# A nanobody against ferrous iron transport protein A, side chain by side chain

The starting design was a 115-residue nanobody (VHH), modelled with all three of its binding loops, the CDRs, against ferrous iron transport protein A from Rheinheimera. Every interface here was generated by a model and every effect on binding was predicted from such models, so nothing was measured.

Target sequence: MKTLWDMPRGQTAEIAAITQTLPQQIQQRLFEMGFEPGRALTCVQRGPFSGPVVVTVADCVYSLEQAIAREIHIRSS

Starting nanobody: QLQLVESGGGLVQAGGSMRLSCAASRNVDYYAMGWHRQAPGKQRELVAKIFYGIIEYADSVKGRFTISRDNTKNTVYLQMNSLKVEDTAVYYCAAREWDGSEPYWGQGTQVTVSS

Residues are numbered sequentially along each chain, not by an antibody scheme.

In CDR3, the nanobody's Trp98 lay among the target's Ile26, Arg29, Leu30, Leu64 and Ile68, and its backbone hydrogen-bonded to that of target Glu65. This glutamate also formed salt bridges with binder Lys49 and Arg96, while binder Asp99 paired with target Arg29.

From CDR1, Tyr30 rested on target Pro23, Gln25 and Ile26, and Ala32 sat against target Glu65. In CDR2, Phe51 and Ile54 met the target helix around Ala67, Tyr52 reached toward target Thr21, and Glu56 hydrogen-bonded to target Ser50.

## The aromatic contacts and their neighbors

The mutant p.Tyr52Ser/p.Trp98Tyr was a poorer predicted binder than the starting design. Binder Tyr52 had hydrogen-bonded to the backbone of target Thr21 and leaned on Leu22 and Pro23, whereas serine only grazed target Ala67. Tyrosine at binder position 98 kept the backbone bond to target Glu65 but no longer reached Leu30 or Leu64. Both smaller side chains gave up nonpolar contact, so either could have been responsible. The starting sequence remained the working design, the one on which further mutants were built.

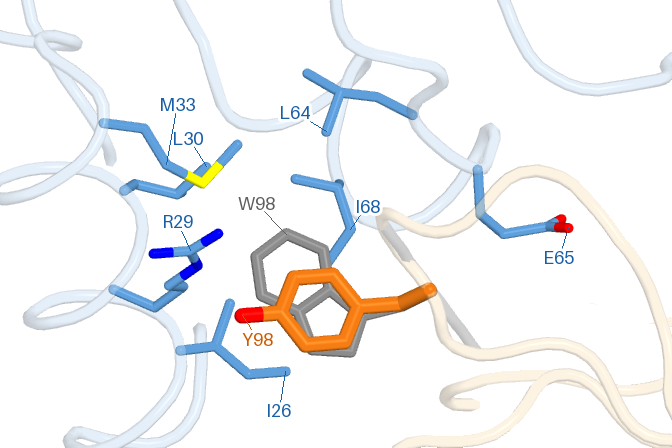
The p.Trp98Tyr change, with the old side chain in gray, the new one in orange, and target residues including Ile26, Leu30, Leu64 and Ile68 in blue. Dashes in these pictures mark polar contacts in a single prediction; the text follows the consensus of the predictions, so the two can differ.

With p.Tyr30Arg/p.Tyr52Asp, predicted affinity decreased sharply. The two binder tyrosines had covered a largely nonpolar target stretch that included Leu22, Pro23 and Ile26. The mutant could not be placed reliably on the target, so its contacts were unknown. Charged groups are costly to pull out of water, which may have made them poor substitutes for rings on this surface.

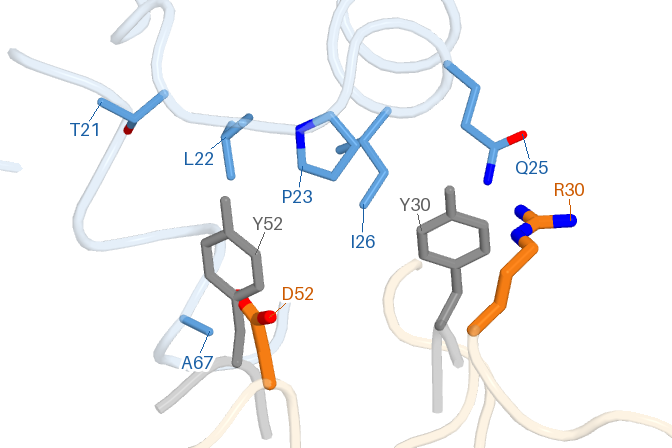
The p.Tyr30Arg and p.Tyr52Asp changes beside target Thr21, Leu22, Pro23, Gln25 and Ile26.

The pair p.Arg96Lys/p.Trp98Met was predicted to be very harmful. Binder Arg96 had touched target Pro52 while pairing with Glu65, and Trp98 had filled the neighboring hydrophobic patch. No dependable arrangement emerged for the mutant. Lysine keeps the charge and methionine the greasiness, so the loss may have come from shape: neither has the broad, flat group of the residue it replaced.

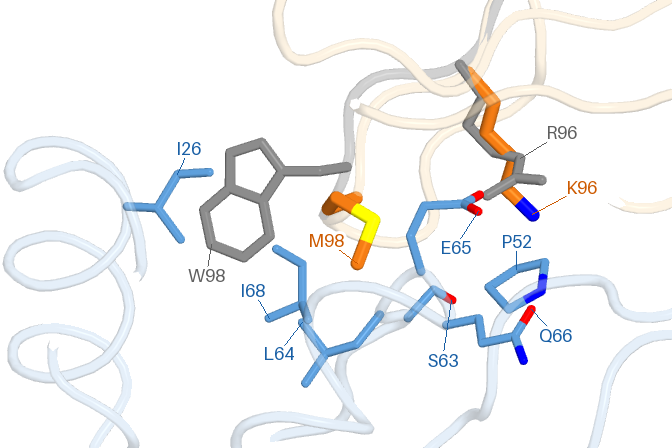
The p.Arg96Lys and p.Trp98Met changes laid onto the earlier design's pose, with target Ile26, Pro52, Glu65 and Ile68.

The mutant p.Trp98Ser/p.Asp99Gly was expected to be a much weaker binder. It removed both the large ring lying against target Leu30 and Leu64 and the carboxylate paired with target Arg29, and its position on the target was uncertain. Serine offers little nonpolar surface and glycine makes a loop more flexible, so either change could have undermined CDR3.

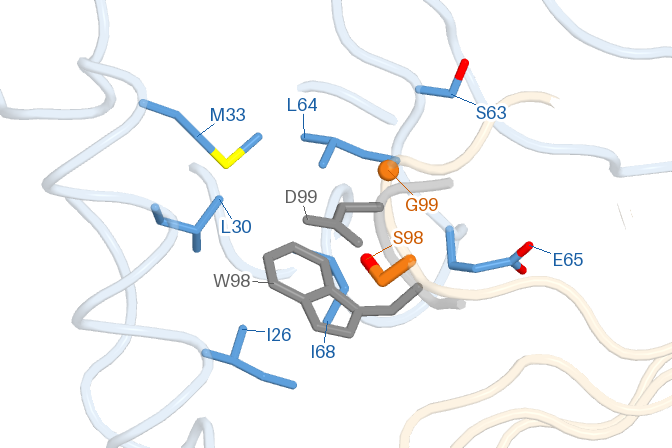
The p.Trp98Ser and p.Asp99Gly changes laid onto the earlier design's pose, near target Ile26, Leu30, Met33 and Leu64.

## Around the target's Glu65

For p.Ala32Tyr/p.Phe51Val, predicted affinity fell steeply. Binder Ala32 and Phe51 had both bordered target Glu65, with the phenyl ring also covering Ala67 and Ile68. Tyrosine may have crowded a space suited to a methyl group, or valine may have fallen short of the helix. Without a trustworthy model of the complex, these remained guesses.

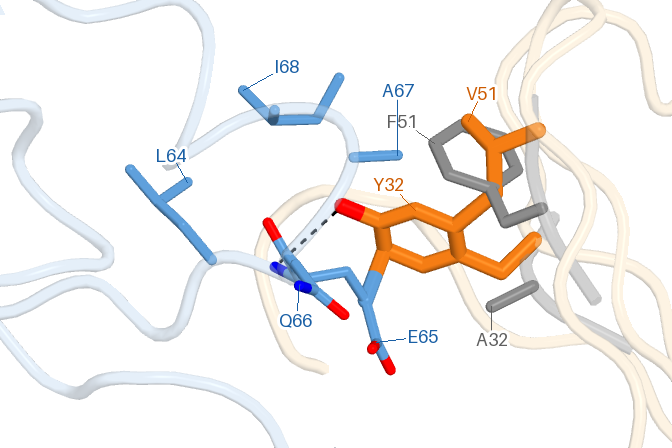
The p.Ala32Tyr and p.Phe51Val changes beside the target stretch from Leu64 to Ile68.

Combining p.Arg96Ser/p.Ser101Asp gave a far poorer predicted binder. Serine could not replace the salt bridge from binder Arg96 to target Glu65, while binder Ser101 had only brushed target Ser63. The mutant found no convincing placement. One plausible reason was electrostatic, since CDR3 lost a positive charge and gained a negative one in the neighborhood of a target glutamate.

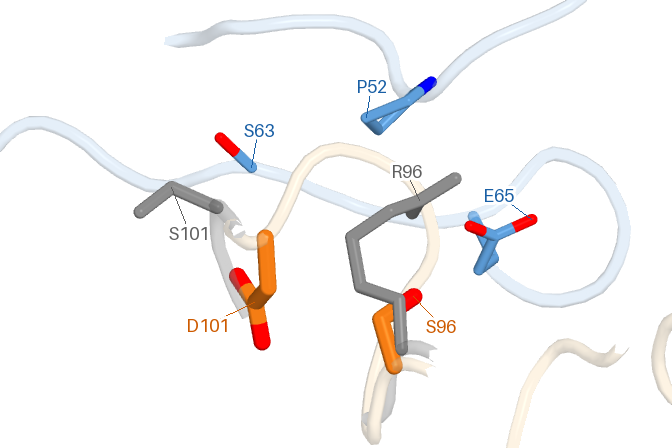
The p.Arg96Ser and p.Ser101Asp changes laid onto the earlier design's pose, with target Pro52, Ser63 and Glu65.

## Between the target's Arg29 helix and Ser63 strand

The mutant p.Val28Ile/p.Asp99Gly was predicted to bind much more weakly. Binder Val28 had made no consistent contact with the target, whereas Asp99 had paired with target Arg29. The new complex was too uncertain to read. Glycine was the likelier culprit, although an effect of isoleucine on the shape of CDR1 could not be excluded.

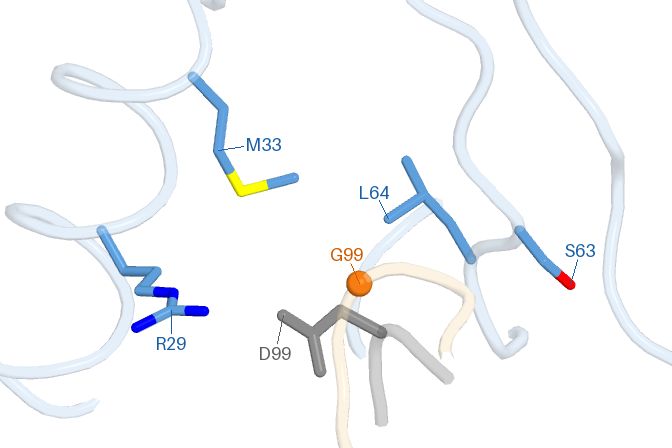
The p.Asp99Gly change with target Arg29, Met33, Ser63 and Leu64.

With p.Tyr52Phe/p.Asp99Tyr, predicted affinity increased. Binder position 99 gave up its salt bridge, but the new ring lay against target Arg29, Met33 and Tyr62, and its backbone hydrogen-bonded to that of Ser63. Binder Arg96 also gained a bond to the Ser63 backbone. Lacking a hydroxyl, binder Phe52 lost the bond to target Thr21 and settled against Pro23, Ile26 and Ala67. Broader packing and closer pairing with the target strand probably outweighed the lost polar contacts, though the credit could not be divided between the changes. This mutant became the working design.

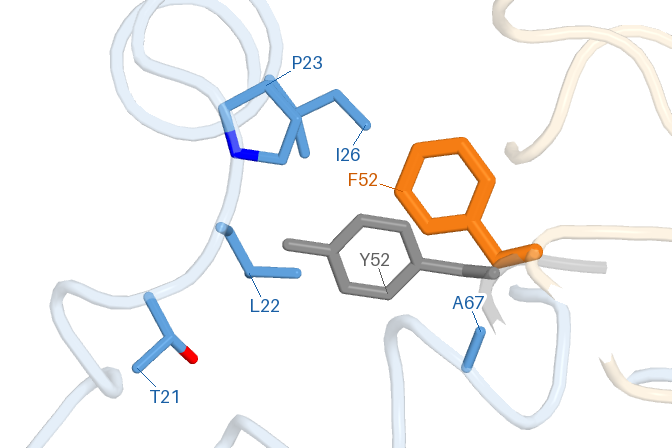
The p.Tyr52Phe change with target Thr21, Leu22, Pro23, Ile26 and Ala67.

On that background, p.Ala32Val/p.Gly100Glu was predicted to be harmful. Binder Val32 still met target Glu65, and Glu100 skimmed target Ser63 as glycine had. The losses appeared elsewhere: binder Phe52 left target Ala67, binder Glu56 lost its hydrogen bond to target Ser50, and binder Arg96 came away from target Pro52. The branched valine may have nudged the nanobody aside, but the local contacts did not settle the cause.

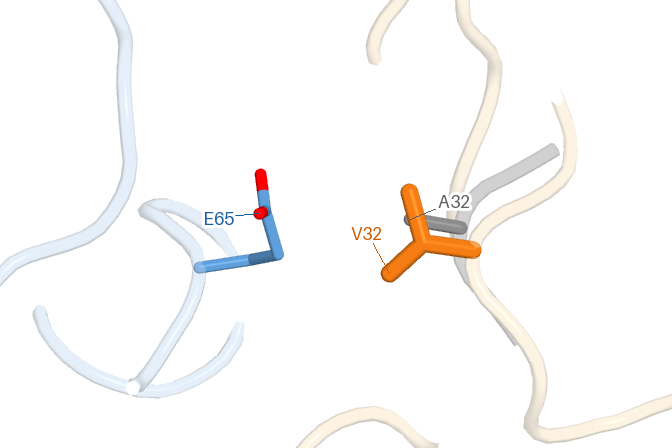
The p.Ala32Val change next to target Glu65.

## The hydrophobic patch and its flanks

The changes p.Trp98Pro/p.Gly100Lys brought a large decrease in predicted affinity. Binder Gly100 had contributed little contact, but Trp98 had supplied both nonpolar packing and a backbone bond to target Glu65. No reliable binding geometry was found. Proline is much smaller than tryptophan, restricts the backbone and has no amide hydrogen, so it could have disturbed both roles.

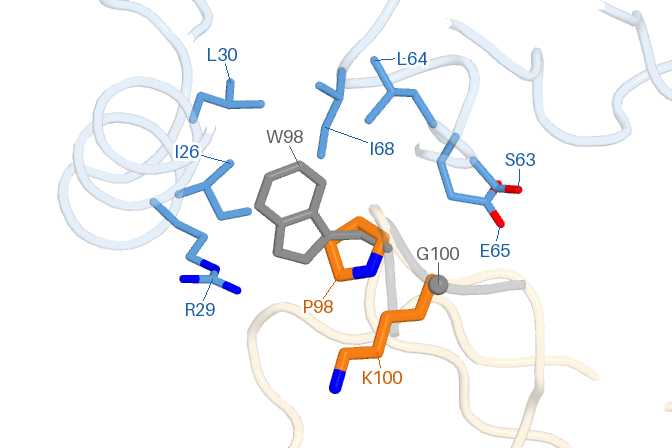
The p.Trp98Pro and p.Gly100Lys changes among target Ile26, Arg29, Leu30, Ser63 and Glu65.

The mutant p.Lys49Arg/p.Trp98Leu was expected to be a far weaker binder than the working design. Binder Lys49 had formed a salt bridge with target Glu65, and whether arginine could keep it was unclear because the mutant had no well-defined placement. Leucine, though hydrophobic, may have been too small to span the target patch from Ile26 to Leu64.

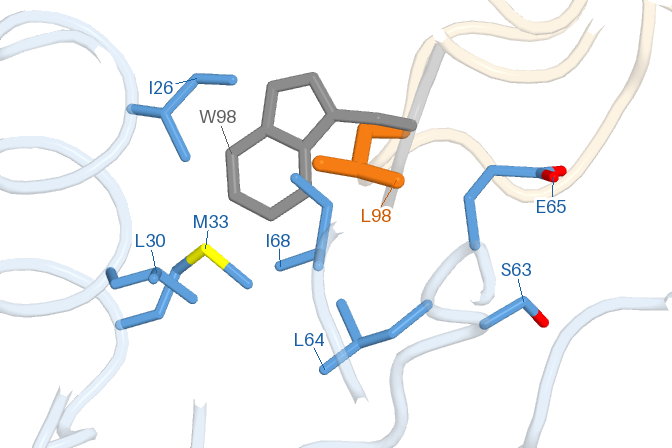
The p.Trp98Leu change laid onto the earlier design's pose, with target Ile26, Leu30, Leu64 and Ile68.

Next, p.Phe52Tyr/p.Tyr99Gly proved a much poorer predicted binder. It restored the original residue at binder position 52 and removed the ring lying on target Arg29, Met33 and Tyr62. The result differed from the starting design only by glycine at position 99, yet unlike that design it could not be positioned with confidence. This suggested that the glycine was damaging in itself, through lost contact or a looser loop.

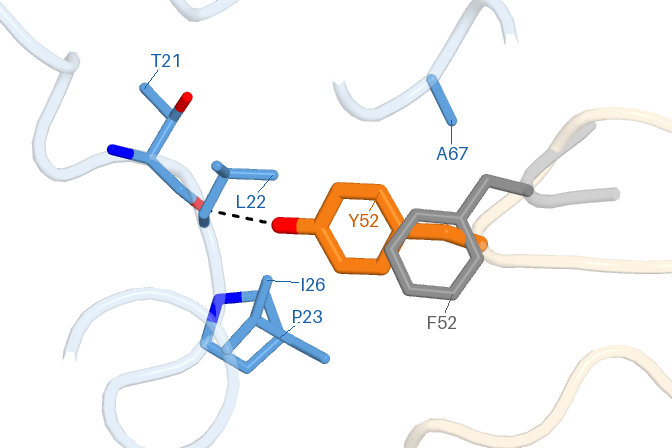
The p.Phe52Tyr change near target Thr21, Leu22, Pro23, Ile26 and Ala67.

The pair p.Phe52Asp/p.Tyr99Glu was predicted to be strongly harmful. Acids replaced the binder rings that had covered target Pro23 and Ile26 on one side and Arg29 and Met33 on the other, and the new contacts could not be established. The starting design had accommodated an acid at position 99, which cast some suspicion on Asp52 facing nonpolar surface, but neither change was tested alone.

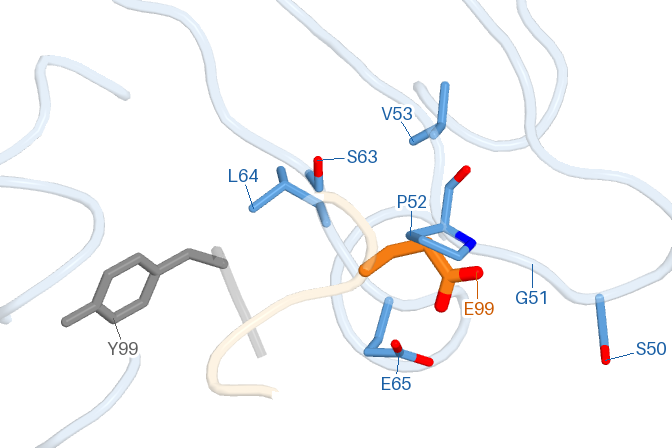
The p.Tyr99Glu change laid onto the earlier design's pose, with target Ser50 to Val53 and Ser63 to Glu65.

## The edges at the target's Pro23 and Phe49

The mutant p.Tyr30Phe/p.Glu56Arg was a better predicted binder. Binder Phe30 kept the contacts with target Pro23, Gln25 and Ile26, so the hydroxyl seemed dispensable. At binder position 56, arginine traded the hydrogen bond to target Ser50 for one to the Phe49 backbone and lay along both residues. That added contact may have explained the gain, even though binder Phe52 slipped off target Ala67. Both changes entered the working design.

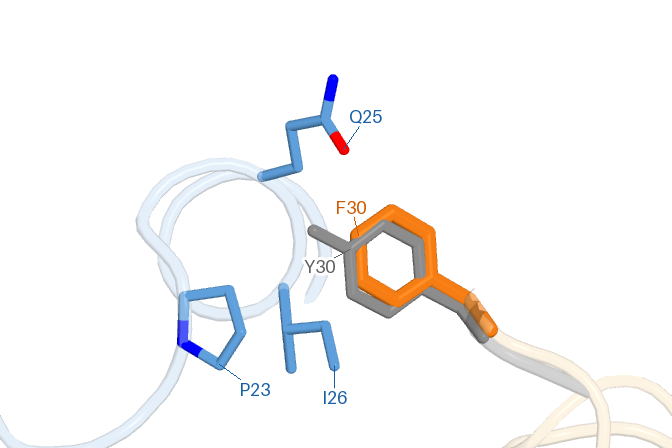
The p.Tyr30Phe change against target Pro23, Gln25 and Ile26.

The combination p.Arg56Tyr/p.Gly100Glu was predicted to be helpful. Binder Tyr56 lost arginine's hydrogen bond but stayed against target Phe49 and Ser50, while binder Glu100 made only glancing contact with target Ser63. These contacts did not clearly explain the gain, although an aromatic ring may suit the target's phenylalanine better than a flexible, charged chain. Glu100 had now appeared in both a poorer and a better mutant, leaving its own effect unresolved. Both changes were carried forward.

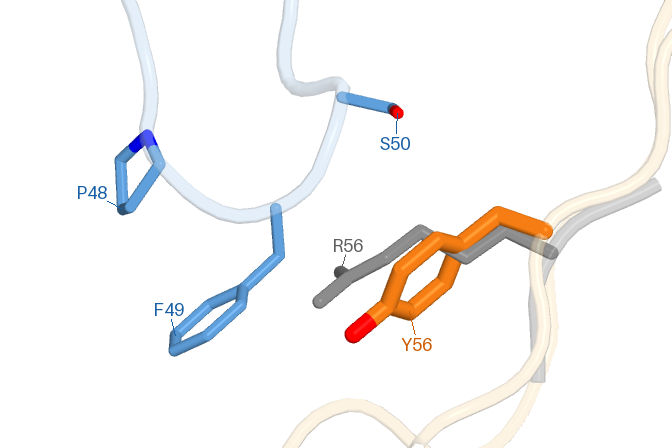
The p.Arg56Tyr change beside target Pro48, Phe49 and Ser50.

With p.Phe30Arg/p.Ser101Tyr, predicted affinity decreased greatly. Binder Tyr101 gained packing against target Val54 and Ser63, but Arg30 made no lasting contact where phenylalanine had covered target Pro23, Gln25 and Ile26. Losing that cover probably cost more than the new ring supplied, in keeping with the earlier mutant that carried Arg30. The working design stayed as it was.

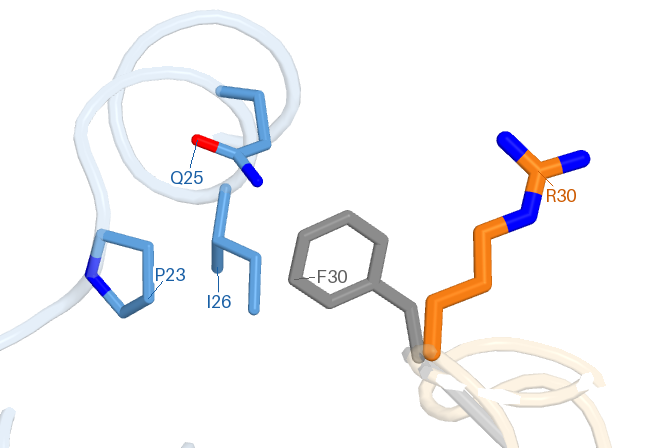
The p.Phe30Arg change with target Pro23, Gln25 and Ile26.

## What this target wants from a binder

The best design overall was p.Tyr30Phe/p.Tyr52Phe/p.Glu56Tyr/p.Asp99Tyr/p.Gly100Glu. It was expected to be a far stronger binder than the starting nanobody, and its interface was modelled with moderate confidence.

Final nanobody: QLQLVESGGGLVQAGGSMRLSCAASRNVDFYAMGWHRQAPGKQRELVAKIFFGIIYYADSVKGRFTISRDNTKNTVYLQMNSLKVEDTAVYYCAAREWYESEPYWGQGTQVTVSS

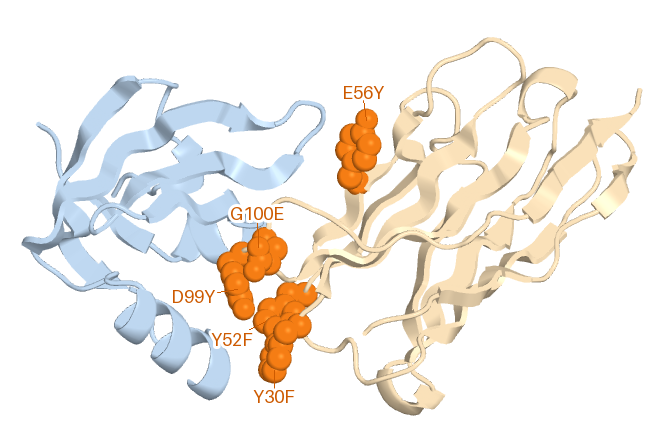
The whole final complex, with the target in pale blue, the binder in pale orange and the side chains that differ from the start as orange spheres.

The predictions favored an aromatic binding surface centered on the nanobody's Trp98, which covered the target patch of Ile26, Leu30, Leu64 and Ile68. Beside it they favored Tyr99, with its ring against target Arg29 and Met33 and its backbone paired with Ser63. Phenylalanines at binder positions 30 and 52 covered target Pro23 and Ile26, binder Phe51 and Ile54 held the helix around target Ala67, and binder Tyr56 met target Phe49. The main polar anchor was target Glu65, paired with the binder's positively charged Lys49 and Arg96, with a small Ala32 alongside.

The predictions disfavored every mutant that replaced binder Trp98 or Arg96, put a charge at position 30 or 52, enlarged position 32, or placed glycine at 99. Because the changes came in pairs, most of these warnings rested on patterns across mutants. Taken together, the predictions favored keeping the tryptophan and the salt bridges to target Glu65, then covering the surrounding nonpolar surface with aromatic rings.